Student: The target is the HTH-type transcriptional repressor NicR from Antarctobacter heliothermus.

Target sequence: MAAGKNAADSLDAMTLPGLKEVRQSPGYLIRRAHQQATAAYVAELGSGQITGVQFVALVAVAEEGGLSGTVVADRIGYDKMTTSHVLRRLERKALIERRTSLTDRRETLIFATPAGREIVAEVNERLGAVSEKLFRGLDPVEATTLLTILSKMETLARRG

Starting minibinder: PTFEELVKEIAEILYEYMVAAGLSKSTAKFIAKSFAKRALKKKDAKEARKMVKVVREYYDITSADENDEERRREVDELEERLLRKIDEAEAL

Predicted complex (target, then binder):
């Protein structure tokens, strides 16, 4: 009699995590840190400027003109759909321009405009304030260690 | 030299060291300023020695596949300068 009840309770009562336990998981904490980084960026640069992803893409095309959208996606680490959306938004803002490739008329090449280069410089000047908000409450050893750990994770993932 | 003057100099070299190691100028500036403020408040520059170890690890990890002797030499020279200045501050 008691054994059947205990067995049925064990089979029916699957062990489920509580929210408190899940909120302490690495995946959750990393997602929360990313949300805080986005918030710090928006606080300093406004949601009406360019987004962080738009900034990264703009930097890539300002660094080297004549990239295809596929090469831009590869360099900034985003999928092709996200990159295409980002580049369309930058073009709509006149921060980049597209030119038809002379060697492949189906390919467009991407260039930063003078206005795009100015936005890169403007955002770059504000990144210190963004970092200050993001690392608020961390001492300099902690901030540097966090950057080192994140860079190690990215490097290891790239090497496979 | 005063402790305040040494902390200032350490922060300046630390900035250059971090940039040479590959950190962005804006991040390096923030971290160096944070170090200086804490070191003056605590009257203790010990954190700089810990930071040297962490920044060196950052450089070693992120530049493992690079073949840039000029940059490697610059990083080594800045680290040596930084450690000497930290030693001076700890001797006060």
């Amino acid at each position: 009699m008691a054994a059947g009840k205990n067995a049925a309770d064990s089979l029916d009562a699957m062990t489920l995590p509580g929210l408190k336990e899940v909120r302490q998981s690495p995946g959750y904490l990393i997602r929360r840190a990313h949300q805080q980084a986005t918030a710090a960026y928006v606080a300093e640069l406004g949601s009406g400027q360019i987004t962080g992803v738009q900034f990264v893409a703009l930097v890539a095309v300002a660094e080297e003109g004549g990239l295809s959208g596929t090469v831009v996606a590869d360099r900034i680490g985003y999928d092709k759909m996200t990159t295409s959306h980002v580049l369309r938004r930058l073009e709509r803002k006149a921060l980049i321009e597209r030119r038809t490739s002379l060697t492949d008329r189906r390919e467009t090449l991407i260039f930063a405009t003078p206005a795009g280069r100015e936005i890169v410089a403007e955002v770059n000047e504000r990144l210190g304030a963004v970092s200050e908000k993001l690392f608020r409450g961390l001492d300099p050893v902690e901030a540097t260690t966090l950057l080192t750990i994140l860079s190690k994770m990215e490097t290891l993932a790239r090497r496979g | 030299p005063t402790f305040e003057e040494l902390v200032k100099e350490i922060a300046e070299i630390l900035y250059e060291y971090m940039v040479a190691a590959g950190l962005s100028k804006s991040t390096a500036k923030f971290i160096a300023k944070s170090f200086a403020k804490r070191a003056l408040k605590k009257k203790d520059a010990k954190e700089a020695r810990k930071m040297v170890k962490v920044v060196r690890e950052y450089y070693d990890i992120t530049s493992a596949d690079e073949n840039d002797e000029e940059r490697r030499r610059e990083v080594d020279e800045l680290e040596e300068r930084l450690l000497r200045k930290i030693d001076e501050a700890e001797a006060l």

Tutor: All structures and binding outcomes here are predictions, with no experimental measurements behind them.

Student: Would I31->W + S34->I + V55->S + A64->W in the binder disrupt binding?

Tutor: Yes, predicted binding worsens. Binder I31 and S34, on helix 2, originally rest against target P140, with I31 also reaching A143, while V55 and A64 only graze the target. The variant has no reliable pose. Tryptophan may crowd position 31, but no replacement is tested separately.

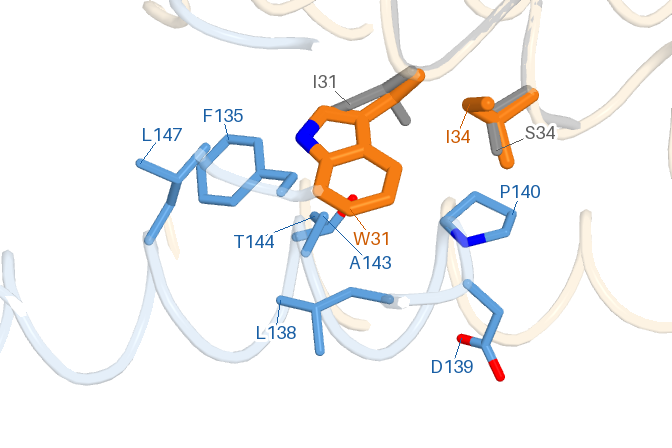
I31->W and S34->I overlaid on the earlier pose near target P140 and A143, with old side chains gray, new ones orange and target residues blue. In every panel, a dashed line is a polar contact in that particular model; the text goes by what most predictions agree on, which may be fewer bonds.

Student: How would you describe the impact of D65->W?

Tutor: Negligible, most likely. Binder D65 sits in a loop and just brushes target R159, and the tryptophan finds no lasting partner. Binder M51 gains contact with target T144, but we keep the starting sequence as the working design.

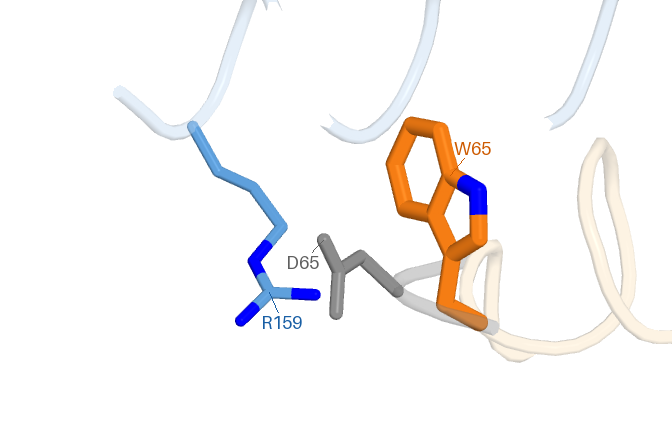
D65->W beside target R159.

Student: True or false: with S26->K, the binder no longer binds as well.

Tutor: True, it is predicted to bind less well. The small serine on helix 2 lies against target L127, and with lysine the binder cannot be placed confidently. A long, charged side chain may fit poorly beside that leucine.

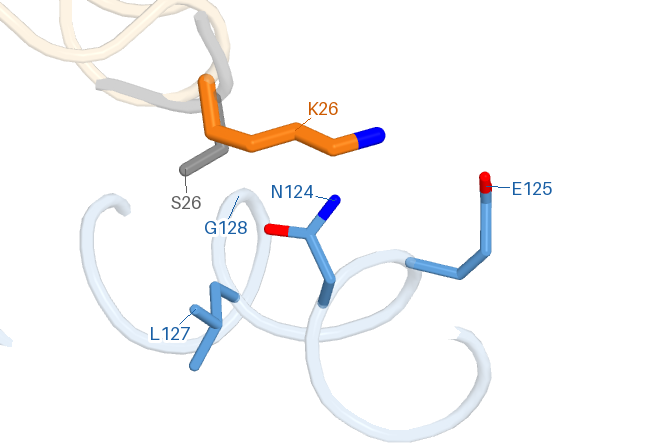
S26->K near target N124, E125 and L127.

Student: In short, what is the expected effect of R38->Y?

Tutor: It is expected to enhance binding. Like the arginine, this helix 2 tyrosine meets target D139 and P140, and its flat ring may suit the proline better. The pose also shifts. Binder T27 gains target L147, F30 gains S131, and I31 trades P140 and A143 for T144. Binder E47 no longer sits close to the similarly negative D139. This becomes the working design.

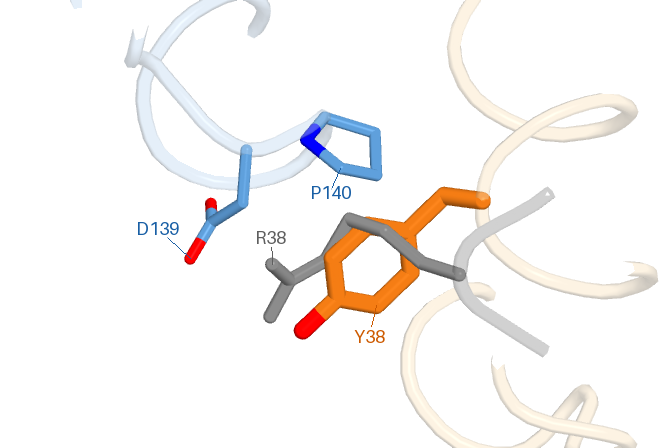
R38->Y with target D139 and P140.

Student: Should I worry that L23->V + S34->V + F35->A + V54->F might wreck binding?

Tutor: Yes, binding is predicted to worsen sharply. Binder L23, in a loop, and V54, on helix 3, both lean on target T148, and V54 also meets T144. S34 and F35 skim P140. No dependable pose survives the replacements. Phenylalanine could be too bulky against the threonines, though the others may share the blame.

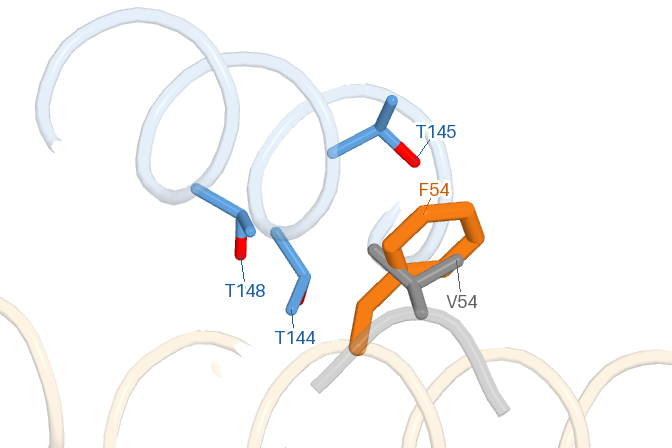
V54->F near target T144, T145 and T148.

Student: With Y58->K, would the binder hold on more firmly?

Tutor: No, less firmly, by prediction. The helix 3 tyrosine covers target T148, S151 and K152, whereas the lysine variant has no convincing pose. Losing the ring's broad surface, or bringing positive charge near K152, could be the cost here.

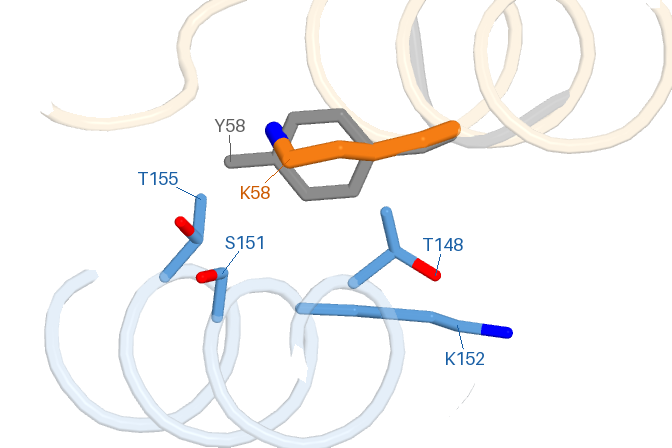
Y58->K overlaid on the earlier pose beside target T148, S151 and K152.

Student: Would E47->A + V54->A + Y58->K disrupt binding?

Tutor: No, it enhances predicted binding. Binder K58 holds target T148 and S151, though without the tyrosine's contact with K152. The alanines only lightly touch the target, A47 at V141 and A54 at T144, T145 and T148. Binder D65 gains a salt bridge to target R159, while T27 and I31 lose L147 and T144, respectively.

Since lysine alone hurts, its effect evidently depends on one or both alanines. Perhaps trimming these side chains lets helix 3 settle differently. All three enter the working design.

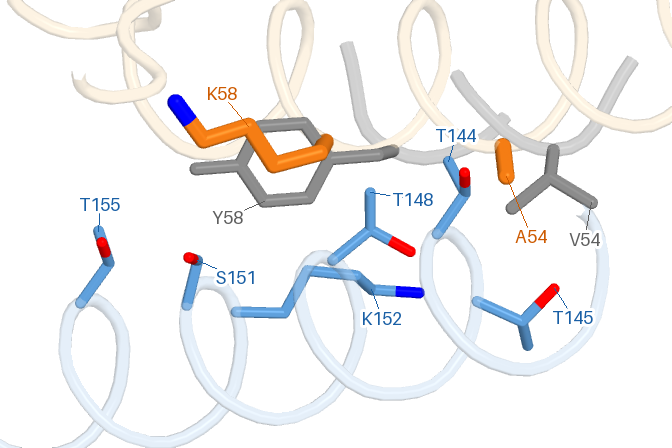
Y58->K and V54->A along target T144, T148 and S151.

Student: What impact does Y38->R + K50->E + A54->I + K58->Y have?

Tutor: Strongly negative, most likely. It undoes the helpful tyrosine at target D139 and P140, reverses the charge of binder K50 beside V141, and restores bulk facing T144 and T148. The pose becomes uncertain, so the contacts cannot tell us which matters most.

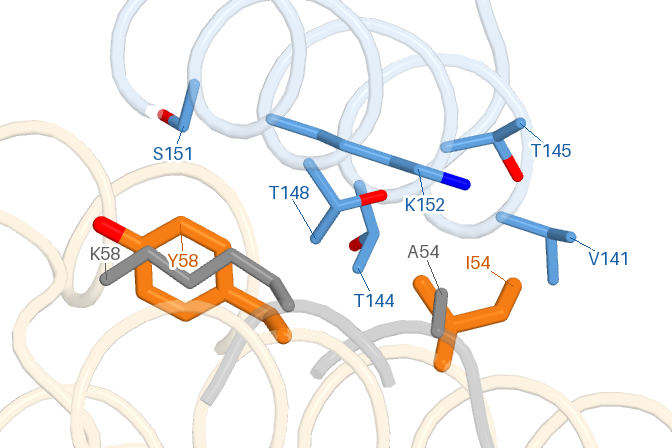
K58->Y and A54->I facing target T144, T148 and S151.

Student: True or false: A47->L + K58->T + I61->G + T62->Q weakens binding.

Tutor: True, the predicted loss is large. Binder L47 sits more fully against target V141, and A54 against T148, but the end of helix 3 loses its grip. T58 misses target S151, G61 gives up K152 and only grazes T155, and Q62 loses the threonine's hold on T155. The backbone hydrogen bonds from positions 61 and 62 to target R159 disappear, as does D65's salt bridge. Glycine may also loosen the helix.

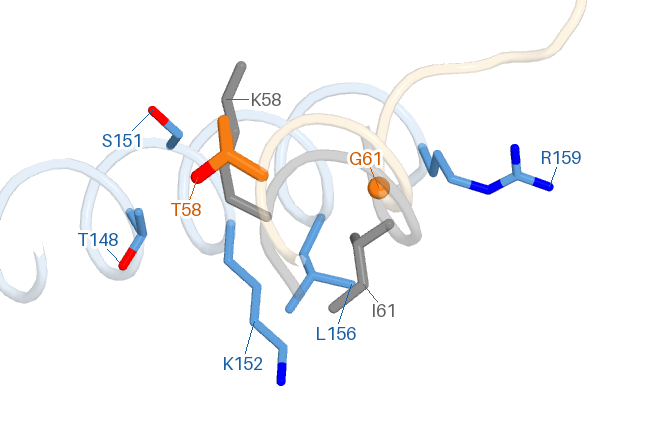
K58->T and I61->G near target T148, S151, K152 and R159.

Student: Briefly, what should I expect from S26->L + S34->G + A47->T?

Tutor: Expect diminished binding. Binder L26 still meets target L127, G34 still skims P140, and T47 improves contact with V141. There is new packing on target L147 and T148 too. However, binder F35 leaves P140, and I61 and D65 lose their bonds to R159. Those losses may outweigh the gains.

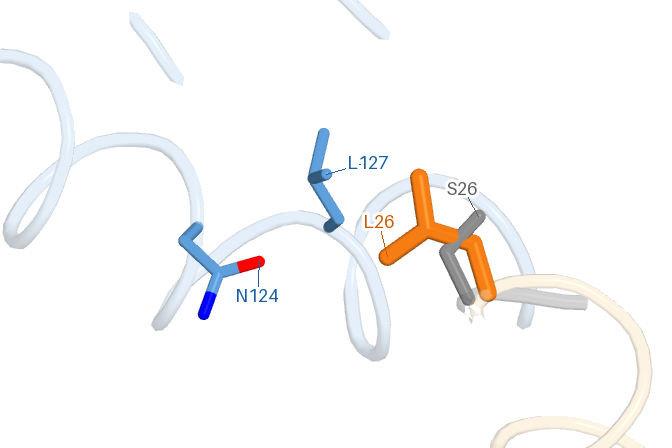
S26->L near target N124 and L127, with the old binder overlaid on the new pose.

Student: I'm worried about T27->V + F35->L + K58->L. Should I be?

Tutor: Yes, binding is predicted to be much worse, with no trustworthy pose. Binder T27 loses a hydroxyl near target S131, F35 its ring against P140, and K58 its amine near T148 and S151. Purely hydrocarbon side chains may be poor partners for those serines, but that is only an inference.

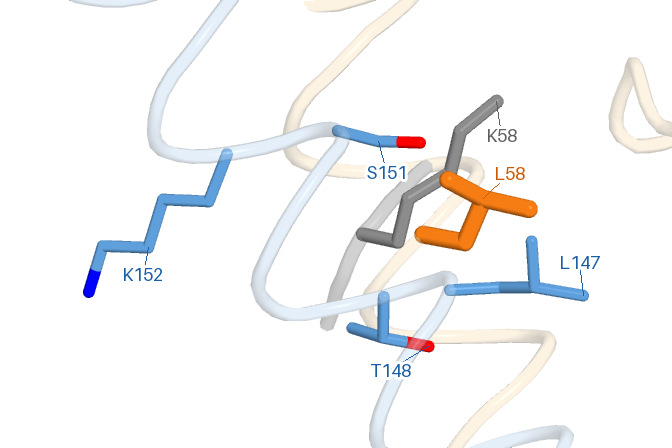
K58->L beside target T148, S151 and K152.

Student: Would I31->V + Y38->N + K58->H give a firmer hold?

Tutor: No, a far weaker one is predicted. Each shortens a contacting side chain: binder I31 at target L147, Y38 at D139 and P140, and K58 at T148 and S151. The model no longer settles on a pose, possibly because so much reach is lost together.

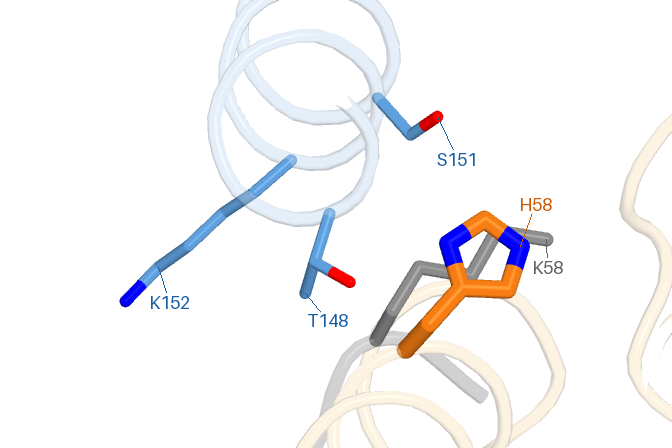
K58->H near target T148, S151 and K152.

Student: Would F30->W disrupt binding?

Tutor: No, predicted binding looks undisturbed. On helix 2, tryptophan keeps the phenylalanine's contacts with target S131, E132 and F135 and adds A143. The site seems to accept a larger ring without rewarding it, so F30 stays.

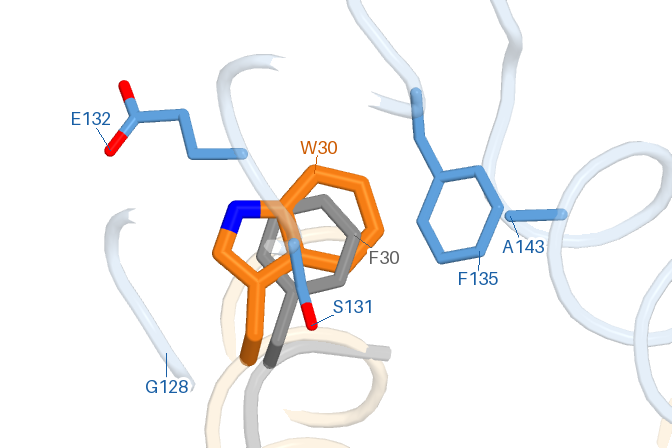
F30->W with target S131, E132, F135 and A143.

Student: How would you describe the impact of F30->Y + A47->W + M51->Y?

Tutor: Very negative, most likely. Binder F30 lies against target F135, A47 just reaches V141, and M51 nestles against P140, V141 and T144. With the replacements, the placement is unreliable. Large rings at 47 and 51 may crowd that patch, where flexible methionine can adapt.

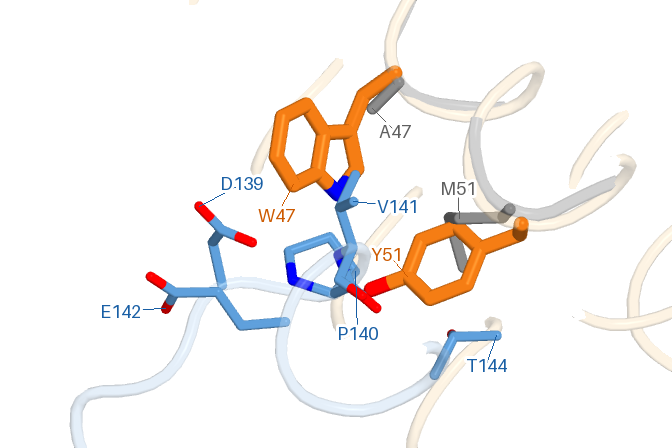
M51->Y and A47->W overlaid on the earlier pose around target P140, V141 and T144.

Student: True or false: with S24->Q + S26->G + S34->E + K50->I, the binder binds less well.

Tutor: False, it is predicted to bind better. Loop residue S24 has no stable partner, but glutamine reaches target L127. Binder G26 gives up that leucine and brushes G128, E34 still only skims P140, and I50 offers V141 a hydrophobic partner in place of lysine. Binder T27 now hydrogen-bonds to target S131, and I31 gains A143. Glycine may let helix 2 approach more closely, though the credit belongs to the group, which joins the working design.

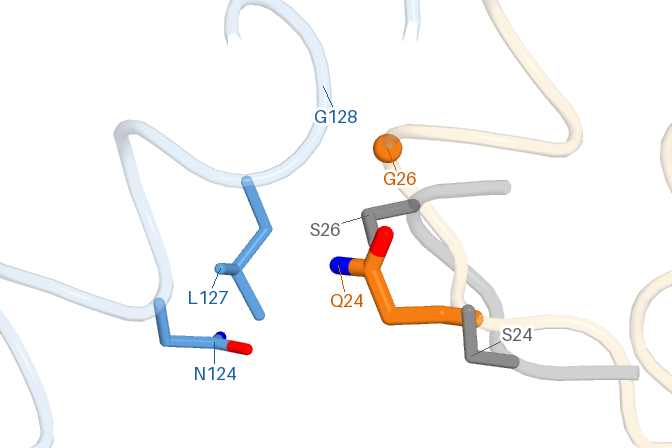
S24->Q and S26->G near target N124, L127 and G128.

Student: What is the expected effect of L23->Y + F30->Y + V55->I + I61->V?

Tutor: It is expected to enhance binding. Binder L23 only grazes target L147, whereas tyrosine lies against both L147 and T144. I55 and I31 also close onto T144, suggesting a better-filled interface. Y30 keeps target E132 and F135, so it is tolerated in this setting. V61 keeps K152 and T155 but loses the backbone bond to R159. All four are carried forward.

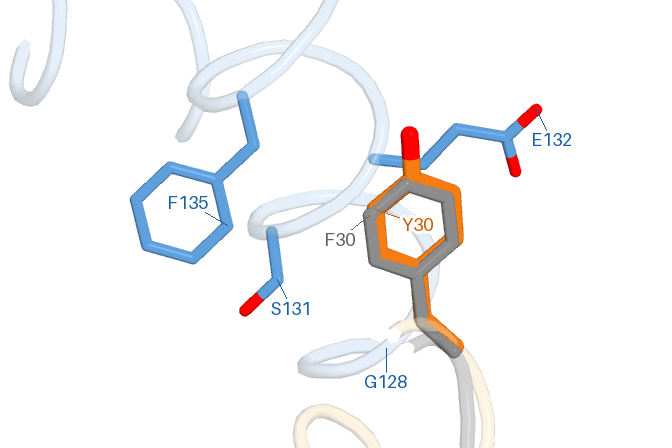
F30->Y beside target E132 and F135.

Student: Which design is best overall?

Tutor: This last one, with a confidently modelled interface and far better predicted binding than the start.

Final sequence: PTFEELVKEIAEILYEYMVAAGYQKGTAKYIAKEFAKYALKKKDAKAARIMVKAIREKYDVTSADENDEERRREVDELEERLLRKIDEAEAL

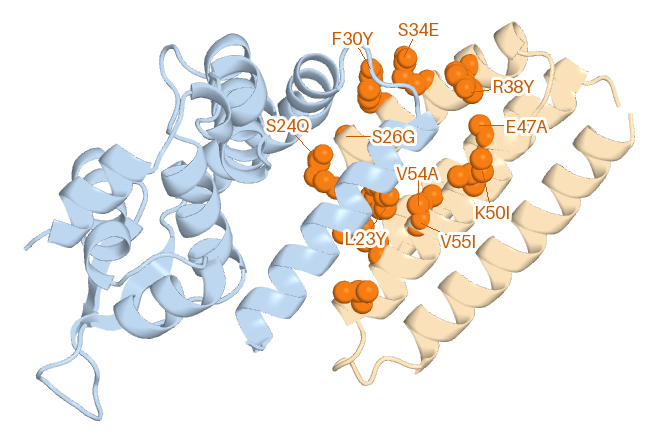
The final complex, with the target pale blue, the binder pale orange and side chains differing from the start as orange spheres.

Student: What does this target want from a binder?

Tutor: The predictions favor rings at binder positions 35 and 38 against target P140, and at 30 against F135. Hydrophobic I50 and M51 cover target V141, while Y23, I31, M51 and I55 gather around T144. V61 meets target K152 and T155.

Polar partners surround that core. Binder Q24 hydrogen-bonds to target N124, T27 to S131 and K58 to S151, while E57 forms a salt bridge with K152. The lysine at 58 is favored only in designs that also have alanine at 47 and 54, and A54 makes a backbone hydrogen bond to target T148.

The predictions favor keeping 26, 47 and 54 small, and avoiding bulky rings at 31 and 51, a short side chain at 38 and glycine at 61. Most of those cautions come from combined replacements, so they are less certain than the benefit of tyrosine at 38 or the cost of lysine at 26.